# Mutating a minibinder against thiosulfate sulfurtransferase

The target was thiosulfate sulfurtransferase from Tissierellia bacterium, possibly a single domain of it.

Target sequence: MADVEDVKKAINNKNQVIVDSRVAERYRGEIEPIDKVPGHIPSAVNFPWTDLARFYEDYDESKIKEHYKDLAGYDKIIVHCGSGITPTVNLLFMEAAGLSPIFYVGGYSDWISYEDNEVVKEI

Starting binder, 65 residues: NEEKKEKEKIKHMIRLIKKLLELAYKYLKELKKKKPSPRTKFQIKEAEEAIPFFEKFLEFLQKRQ

Predicted complex (target, then binder):
């Protein structure tokens, strides 16, 4: 499991990556139904958990590996969402791809609870 | 060989999905005990949408075991 300090270290480490599992509109800061501050964690990349629905009836390991190809080679992959369990869908499929992600349980909600933590709205 | 590795990976994935489902069912049960709020309603909705996803993946893998 990862905490907010692990996430802070990952932002400054080019061999580590933060994966935001929320839908793209939340990542981009276009909508925010739950949290007070729209946006995403600096340097985070977006892999919406809902995109994995395309594998629902046709689980193909090579296509799953292709989906996550840009995540291969990182020393650490930290996966999160807002403050729920939806990153576990990414966790499952990343495991199927041969990756070993670490879950940041507090997610975006925890990140923004710290006054000094910045957020980004870039694509 | 490759066939043996594939079957071992399927067994590992089935074990993982079963654990994730157990956690998801417990999480949903605890959320439903809480006083309703916009946050808990959103969390319940997402958990309810994710659970069938895991259930279908488990079913698919069990047929290949």
């Amino acid at each position: 499991m990862a905490d907010v300090e692990d996430v802070k270290k990952a932002i400054n480490n080019k061999n580590q990556v933060i994966v935001d599992s929320r839908v793209a509109e939340r990542y981009r800061g276009e909508i925010e139904p739950i949290d007070k501050v729209p946006g995403h964690i600096p340097s985070a990349v977006n892999f919406p958990w809902t995109d994995l629905a395309r594998f629902y009836e046709d689980y193909d390991e090579s296509k799953i590996k292709e989906h996550y190809k840009d995540l291969a080679g990182y020393d650490k992959i930290i996966v999160h969402c807002g403050s729920g369990i939806t990153p576990t869908v990414n966790l499952l499929f990343m495991e199927a791809a041969g990756l070993s992600p670490i879950f940041y349980v507090g997610g975006y909600s925890d990140w923004i609870s710290y006054e000094d933590n910045e957020v980004v709205k870039e694509i | 060989n490759e066939e043996k590795k594939e079957k071992e990976k399927i067994k590992h994935m089935i074990r993982l999905i079963k654990k994730l489902l157990e956690l998801a069912y417990k999480y949903l049960k605890e959320l439903k005990k809480k006083k309703p709020s916009p946050r808990t309603k959103f969390q319940i909705k997402e958990a309810e949408e994710a659970i069938p996803f895991f259930e279908k993946f488990l079913e698919f893998l069990q047929k290949r075991q």

All structures and outcomes here were computed, by predicting each complex and assessing its interface, and none was measured.

The starting design laid two helices against the target. On helix 1, M13, L16, I17 and L20 gathered around target L92, while binder K9 formed a salt bridge with target E61. On helix 2, R39, F42 and Q43 met the target loops around I34 and S83. Farther along, binder F53, F54, F57 and F60 covered a largely hydrophobic surface that included target Y56, Y59, V89 and L92.

Each round mutated the parent sequence, meaning the best binder so far, and was compared with it.

1. Y27H/R39F replaced a tyrosine resting on target I85 and an arginine that touched target I34, paired with D35 and hydrogen-bonded to S83 and S109. Predicted affinity was far lower, and the model could not place the binder reliably. Phenylalanine cannot make arginine's polar bonds, a plausible cause, although Y27H may have contributed.

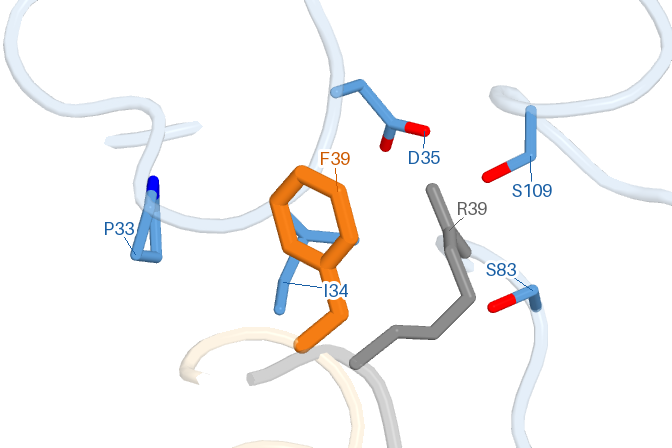
R39F near target I34, D35, S83 and S109, with the old side chain gray, the new one orange and target residues blue. Throughout, dashed lines are the polar contacts of just the one model drawn; the description keeps to bonds found in a majority of the models.

2. M13W/R39H changed the same arginine, along with a methionine lying against target L92, E95 and A96. The design was predicted to bind far worse, again with no dependable placement. Histidine is shorter than arginine and mostly neutral, so it may have failed to pair with target D35, and tryptophan may have been too bulky.

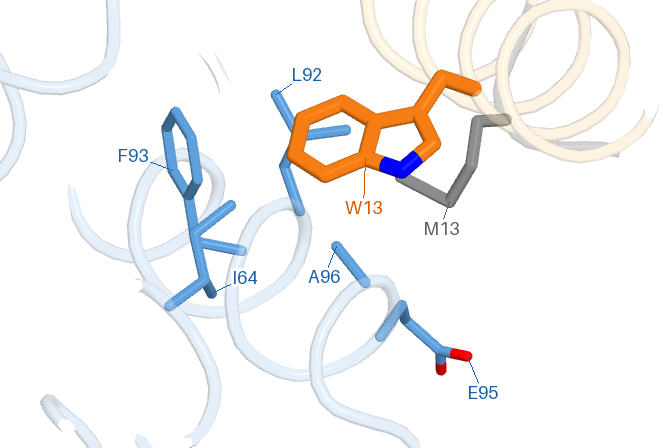
M13W beside target L92, F93, E95 and A96.

3. L16F/L20I exchanged two leucines, the first touching target L91, L92 and E95, the second T88 and L92. Predicted affinity fell. Binder F16 lost target E95, and binder I20 kept only target T88. Both replacements were hydrophobic, which suggests that shape also mattered on this target helix.

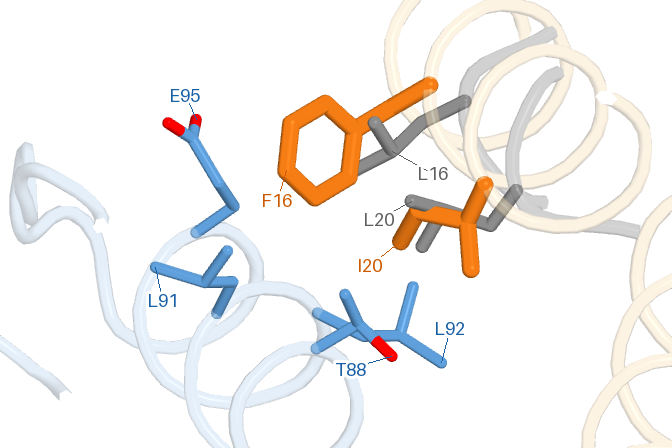
L16F and L20I with target T88, L91, L92 and E95.

4. E46V/A50G altered a glutamate next to target T86 and an alanine against target W49. By the model, binding was far less likely, and the pose was too uncertain to interpret. Valine and glycine both favor helices less than the residues they replaced, so helix 2 may have been destabilized.

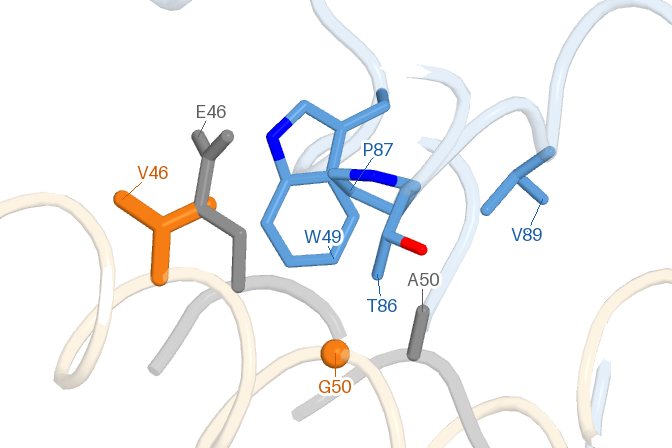
E46V and A50G near target W49, T86 and V89.

5. K9R/L16E replaced the lysine that paired with target E61 and bonded to the A96 backbone, plus the leucine on target L91, L92 and E95. The variant was predicted to bind worse. Binder R9 kept the salt bridge but lost target A96, and binder E16 touched only target L92. A carboxylate probably sat poorly between the target's leucines and its acidic E95.

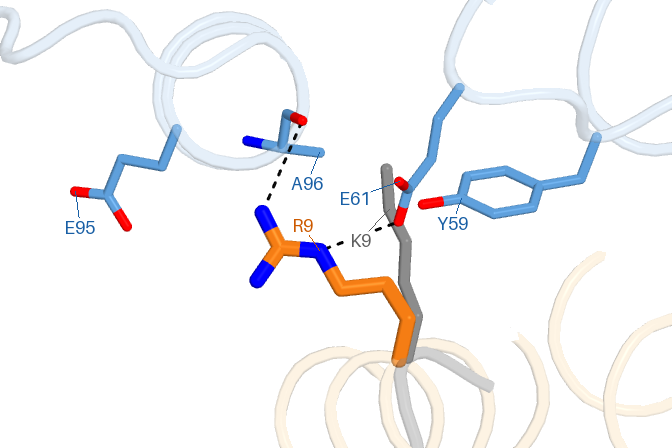
K9R near target E61 and A96, with the old binder overlaid on the new pose.

6. I17V/F60M shortened an isoleucine touching target L92 and removed a ring lying on target Y59. Predicted affinity was essentially unchanged, and the starting design remained the parent sequence. Both new residues kept those partners, while binder R64 gained target Y59 and binder F53 lost target L52 and V89. The mutated sites seemed to tolerate these hydrophobic substitutes.

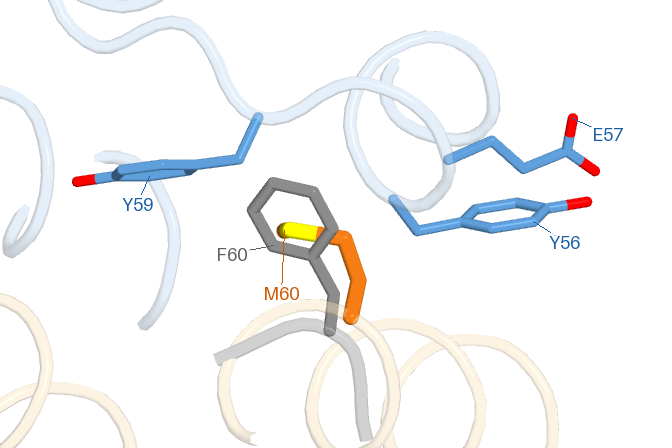
F60M beside target Y56, E57 and Y59.

7. M13L/L20Y changed the methionine on target L92, E95 and A96 and the leucine on target T88 and L92. Predicted affinity was higher, and both mutations entered the parent sequence. Binder L13 touched only target A96, but binder Y20 kept the leucine's partners and added target L91. The broad ring may have covered this helix more fully, though neither mutation was tested alone.

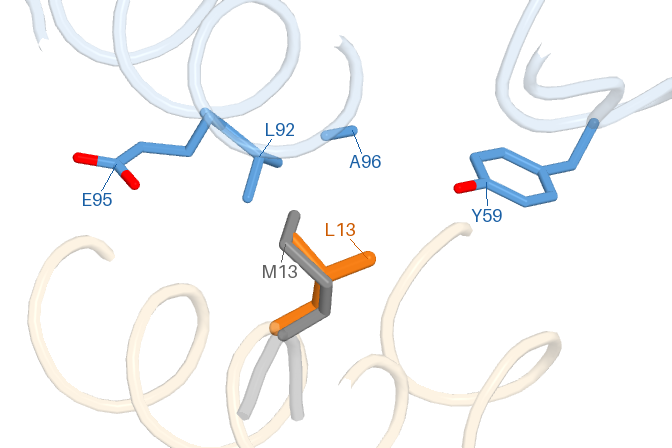
M13L among target Y59, L92, E95 and A96.

8. Y27R/F42V removed two rings: the tyrosine lay on target G84 and I85 and bonded to the S83 backbone, and the phenylalanine met target R26, P33 and I34. The model rated this design less likely to bind. Binder R27 retained only target I85, binder V42 only target I34, and binder R39 lost its bond to the target I34 backbone. Flat rings probably covered these loops better.

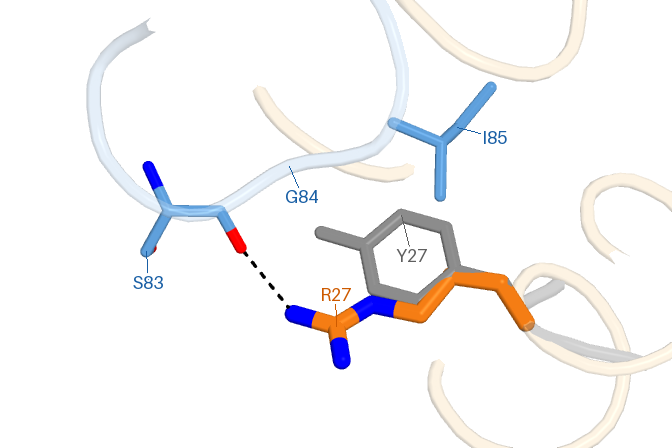
Y27R next to target S83, G84 and I85.

9. L16K/A47R replaced a leucine contacting target L92 and E95 and an alanine that grazed target I85. Predicted affinity dropped sharply, and no trustworthy pose emerged. Both mutations put charges beside hydrophobic target residues, where shedding water is costly. Together with round 5, this suggested that binder position 16 disfavored either charge.

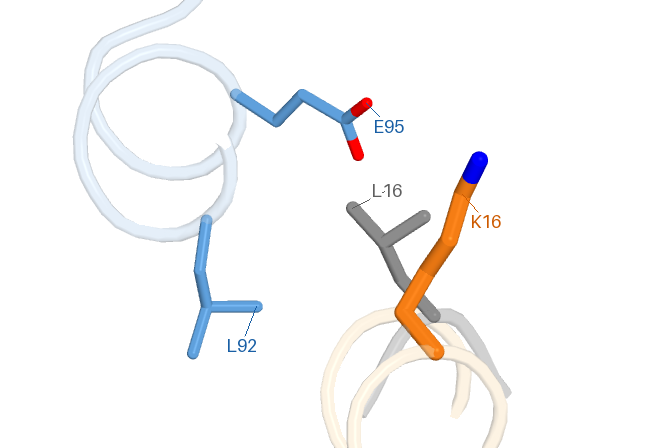
L16K with target L92 and E95.

10. A47T/K56E changed that same alanine near target I85 and a lysine lying along target Y56. The design was predicted to bind far better and became the parent sequence. Binder T47 now rested against target I85, while binder E56 kept target Y56. Elsewhere, binder H12 gained a hydrogen bond to target E95 and binder E46 reached target W49, although binder E6 approached the like-charged target E61. Threonine may have filled a small gap, but its share of the gain could not be separated.

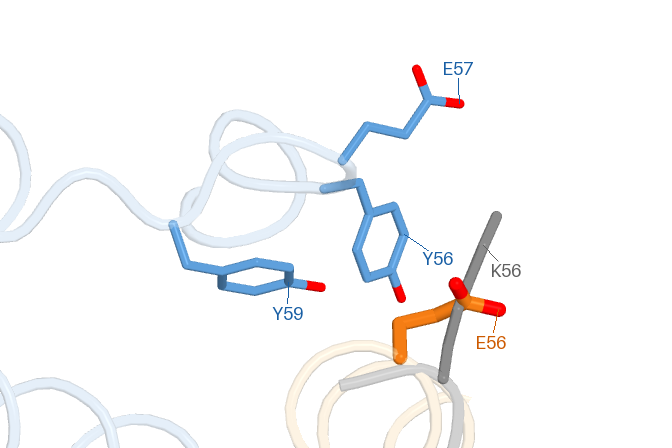
K56E near target Y56, E57 and Y59.

11. Y20Q/P52A replaced the tyrosine spanning target T88, L91 and L92 and a proline just brushing target Y56. Predicted affinity was much lower. Binder Q20 reached only target T88, binder A52 had no consistent partner, and binder K9 lost target A96. As in round 3, position 20 lost target L92, so uncovering the leucines was a likely cost.

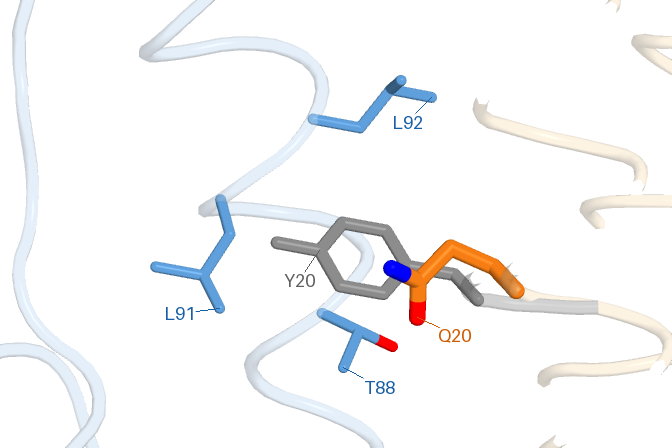
Y20Q beside target T88, L91 and L92.

12. K9R/E56I exchanged the lysine engaging target E61 and A96 and the glutamate on target Y56. Predicted affinity stayed about level, and the parent sequence was kept. Binder R9 preserved the salt bridge and backbone hydrogen bond, and binder I56 touched target Y56 and Y59. A negative charge at binder position 56 therefore appeared dispensable.

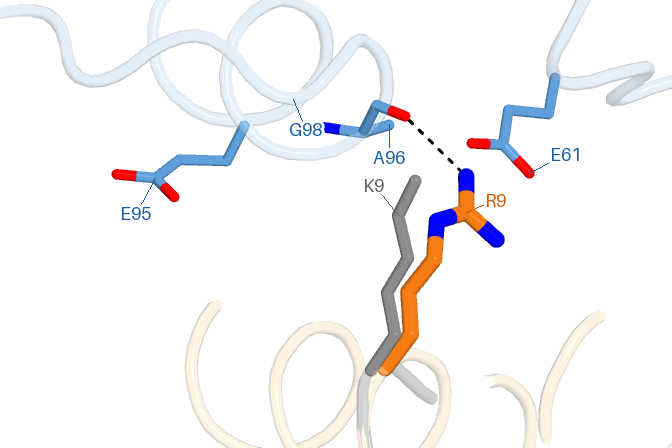
K9R with target E61, E95, A96 and G98.

13. R39K/R64M replaced the arginine bonded to target D35, S83 and the I34 backbone, and another with no lasting target contact. Binding was less likely, by the model. Binder K39 merely skimmed target I34, S83 and S109, and binder M64 found no steady partner. Lysine kept the charge but probably lacked the reach and branched hydrogen-bond donors needed to link the two loops.

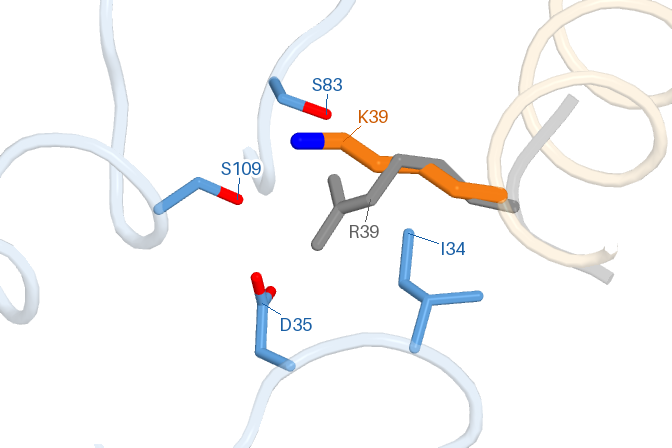
R39K among target I34, D35, S83 and S109.

14. Y27F/F60K took the hydroxyl from the tyrosine on target G84 and I85 and replaced the ring on target Y59. The result was predicted to bind worse. Binder F27 kept its neighbors, whereas binder K60 left target Y59 for Y56 and a salt bridge with E57. Binder H12 and L13 both lost target E95. The new charge pair apparently did not repay these losses or the missing hydroxyl.

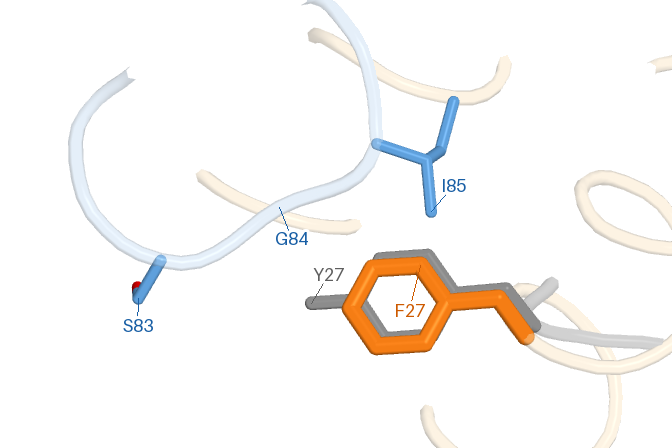
Y27F near target S83, G84 and I85.

15. A50I/E56L changed the alanine facing target W49 and the glutamate on target Y56. Predicted affinity declined. Binder I50 touched target W49, I85 and V89, and binder L56 kept target Y56. However, binder T47 lost target I85 and binder E46 lost target W49. The larger isoleucine may have won its contacts by displacing its neighbors.

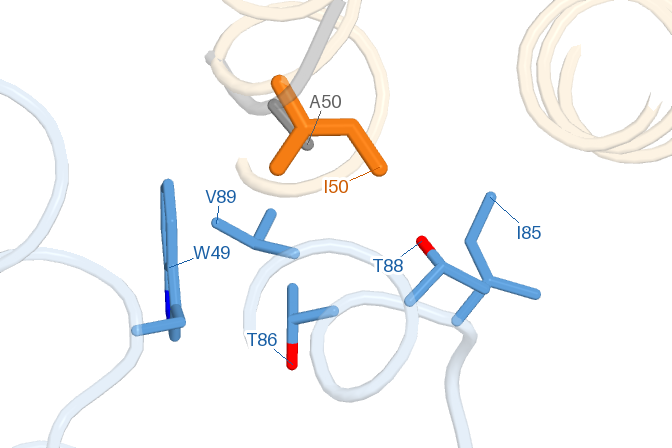
A50I with target W49, I85 and V89.

16. R39K/E56I again replaced the arginine linking target I34, D35 and S83, now with the glutamate on target Y56. The model gave it lower predicted affinity. Binder K39 touched target I34 without polar bonds, binder I56 met target Y56 and E57, and binder F57 lost its backbone bond to target Y59. Since E56I was tolerated in round 12 and R39K also featured in the decline in round 13, lysine was the likelier cause.

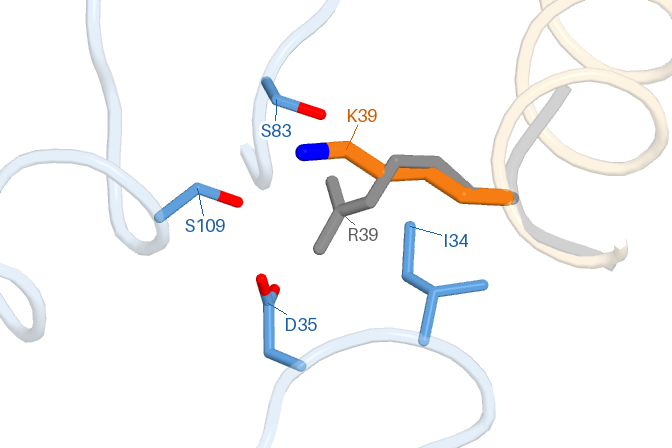
R39K beside target I34, D35, S83 and S109.

17. E46I/P52S replaced a glutamate against target W49 and T86 and the proline at the fringe of target Y56. This variant was predicted to bind much worse. Binder I46 kept only target T86, and binder S52 made no stable contact. On helix 1, K9 and H12 lost their hydrogen bonds to target A96 and E95. As in round 4, branching near the backbone may have suited position 46 poorly, or removing proline may have shifted the helices.

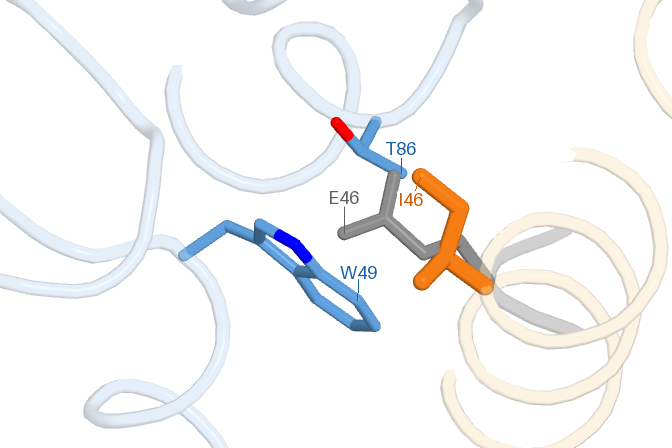
E46I next to target W49 and T86.

18. F53A/F57I changed two phenylalanines, the first contacting target W49, T50, L52, A53, Y56 and V89, the second target Y59, L92, F93 and A96. Predicted affinity fell steeply. The new alanine reached only target Y56. Binder I57 kept most of its predecessor's partners but lacked the backbone bond to target Y59. Removing the rings probably left hydrophobic space unfilled.

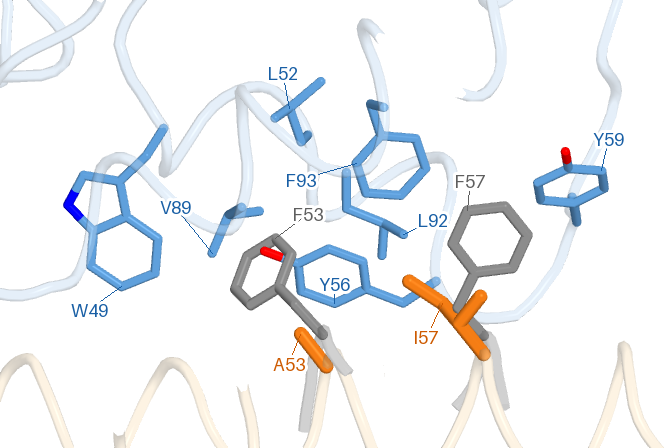
F53A and F57I with target W49, Y56, Y59, V89, L92 and F93.

19. T47M/F53A replaced the threonine on target I85 and again the phenylalanine between target W49, Y56 and V89. By the model, it was far less likely to bind. Binder M47 still met target I85, but the alanine once more touched only target Y56. Two large losses sharing F53A pointed to that ring, without clearing the accompanying mutations.

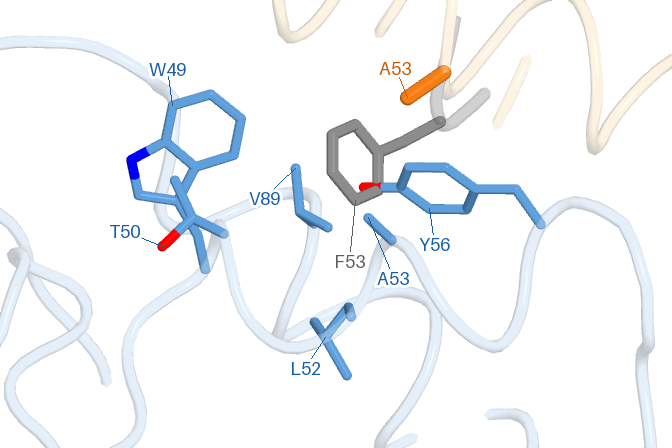
F53A among target W49, T50, L52, A53, Y56 and V89.

The best design came from round 10. It carried M13L/L20Y/A47T/K56E and was predicted, with a confidently modelled interface, to bind far better than the start.

Final sequence: NEEKKEKEKIKHLIRLIKKYLELAYKYLKELKKKKPSPRTKFQIKETEEAIPFFEEFLEFLQKRQ

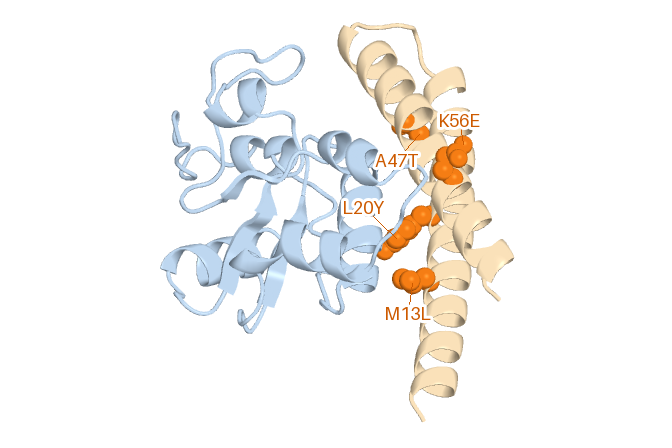
The final complex, with the target pale blue, the binder pale orange and the M13L/L20Y/A47T/K56E side chains as orange spheres.

Because mutations came in pairs, preferences at single positions remain inferences. The predictions favored broad hydrophobic coverage: binder F53 and F57 over the target surface around W49, Y56, Y59 and F93, and binder L16 and Y20 around target L92. At the target loops, they favored rings at binder positions 27 and 42, and arginine at 39 to link target I34, D35 and S83. Compact residues suited the middle, with binder T47 on target I85 and binder A50, beside E46, on target W49. Binder positions 9, 17, 56 and 60 allowed some variation, with 9 staying positive opposite target E61, and 17 and 60 staying hydrophobic.

The predictions disfavored charge at binder position 16, shrinking the rings at 20, 42, 53 or 57, and replacing R39, even with lysine. They also argued against valine or isoleucine at 46, glycine or isoleucine at 50, and assuming that P52 was free to change because it made so little contact.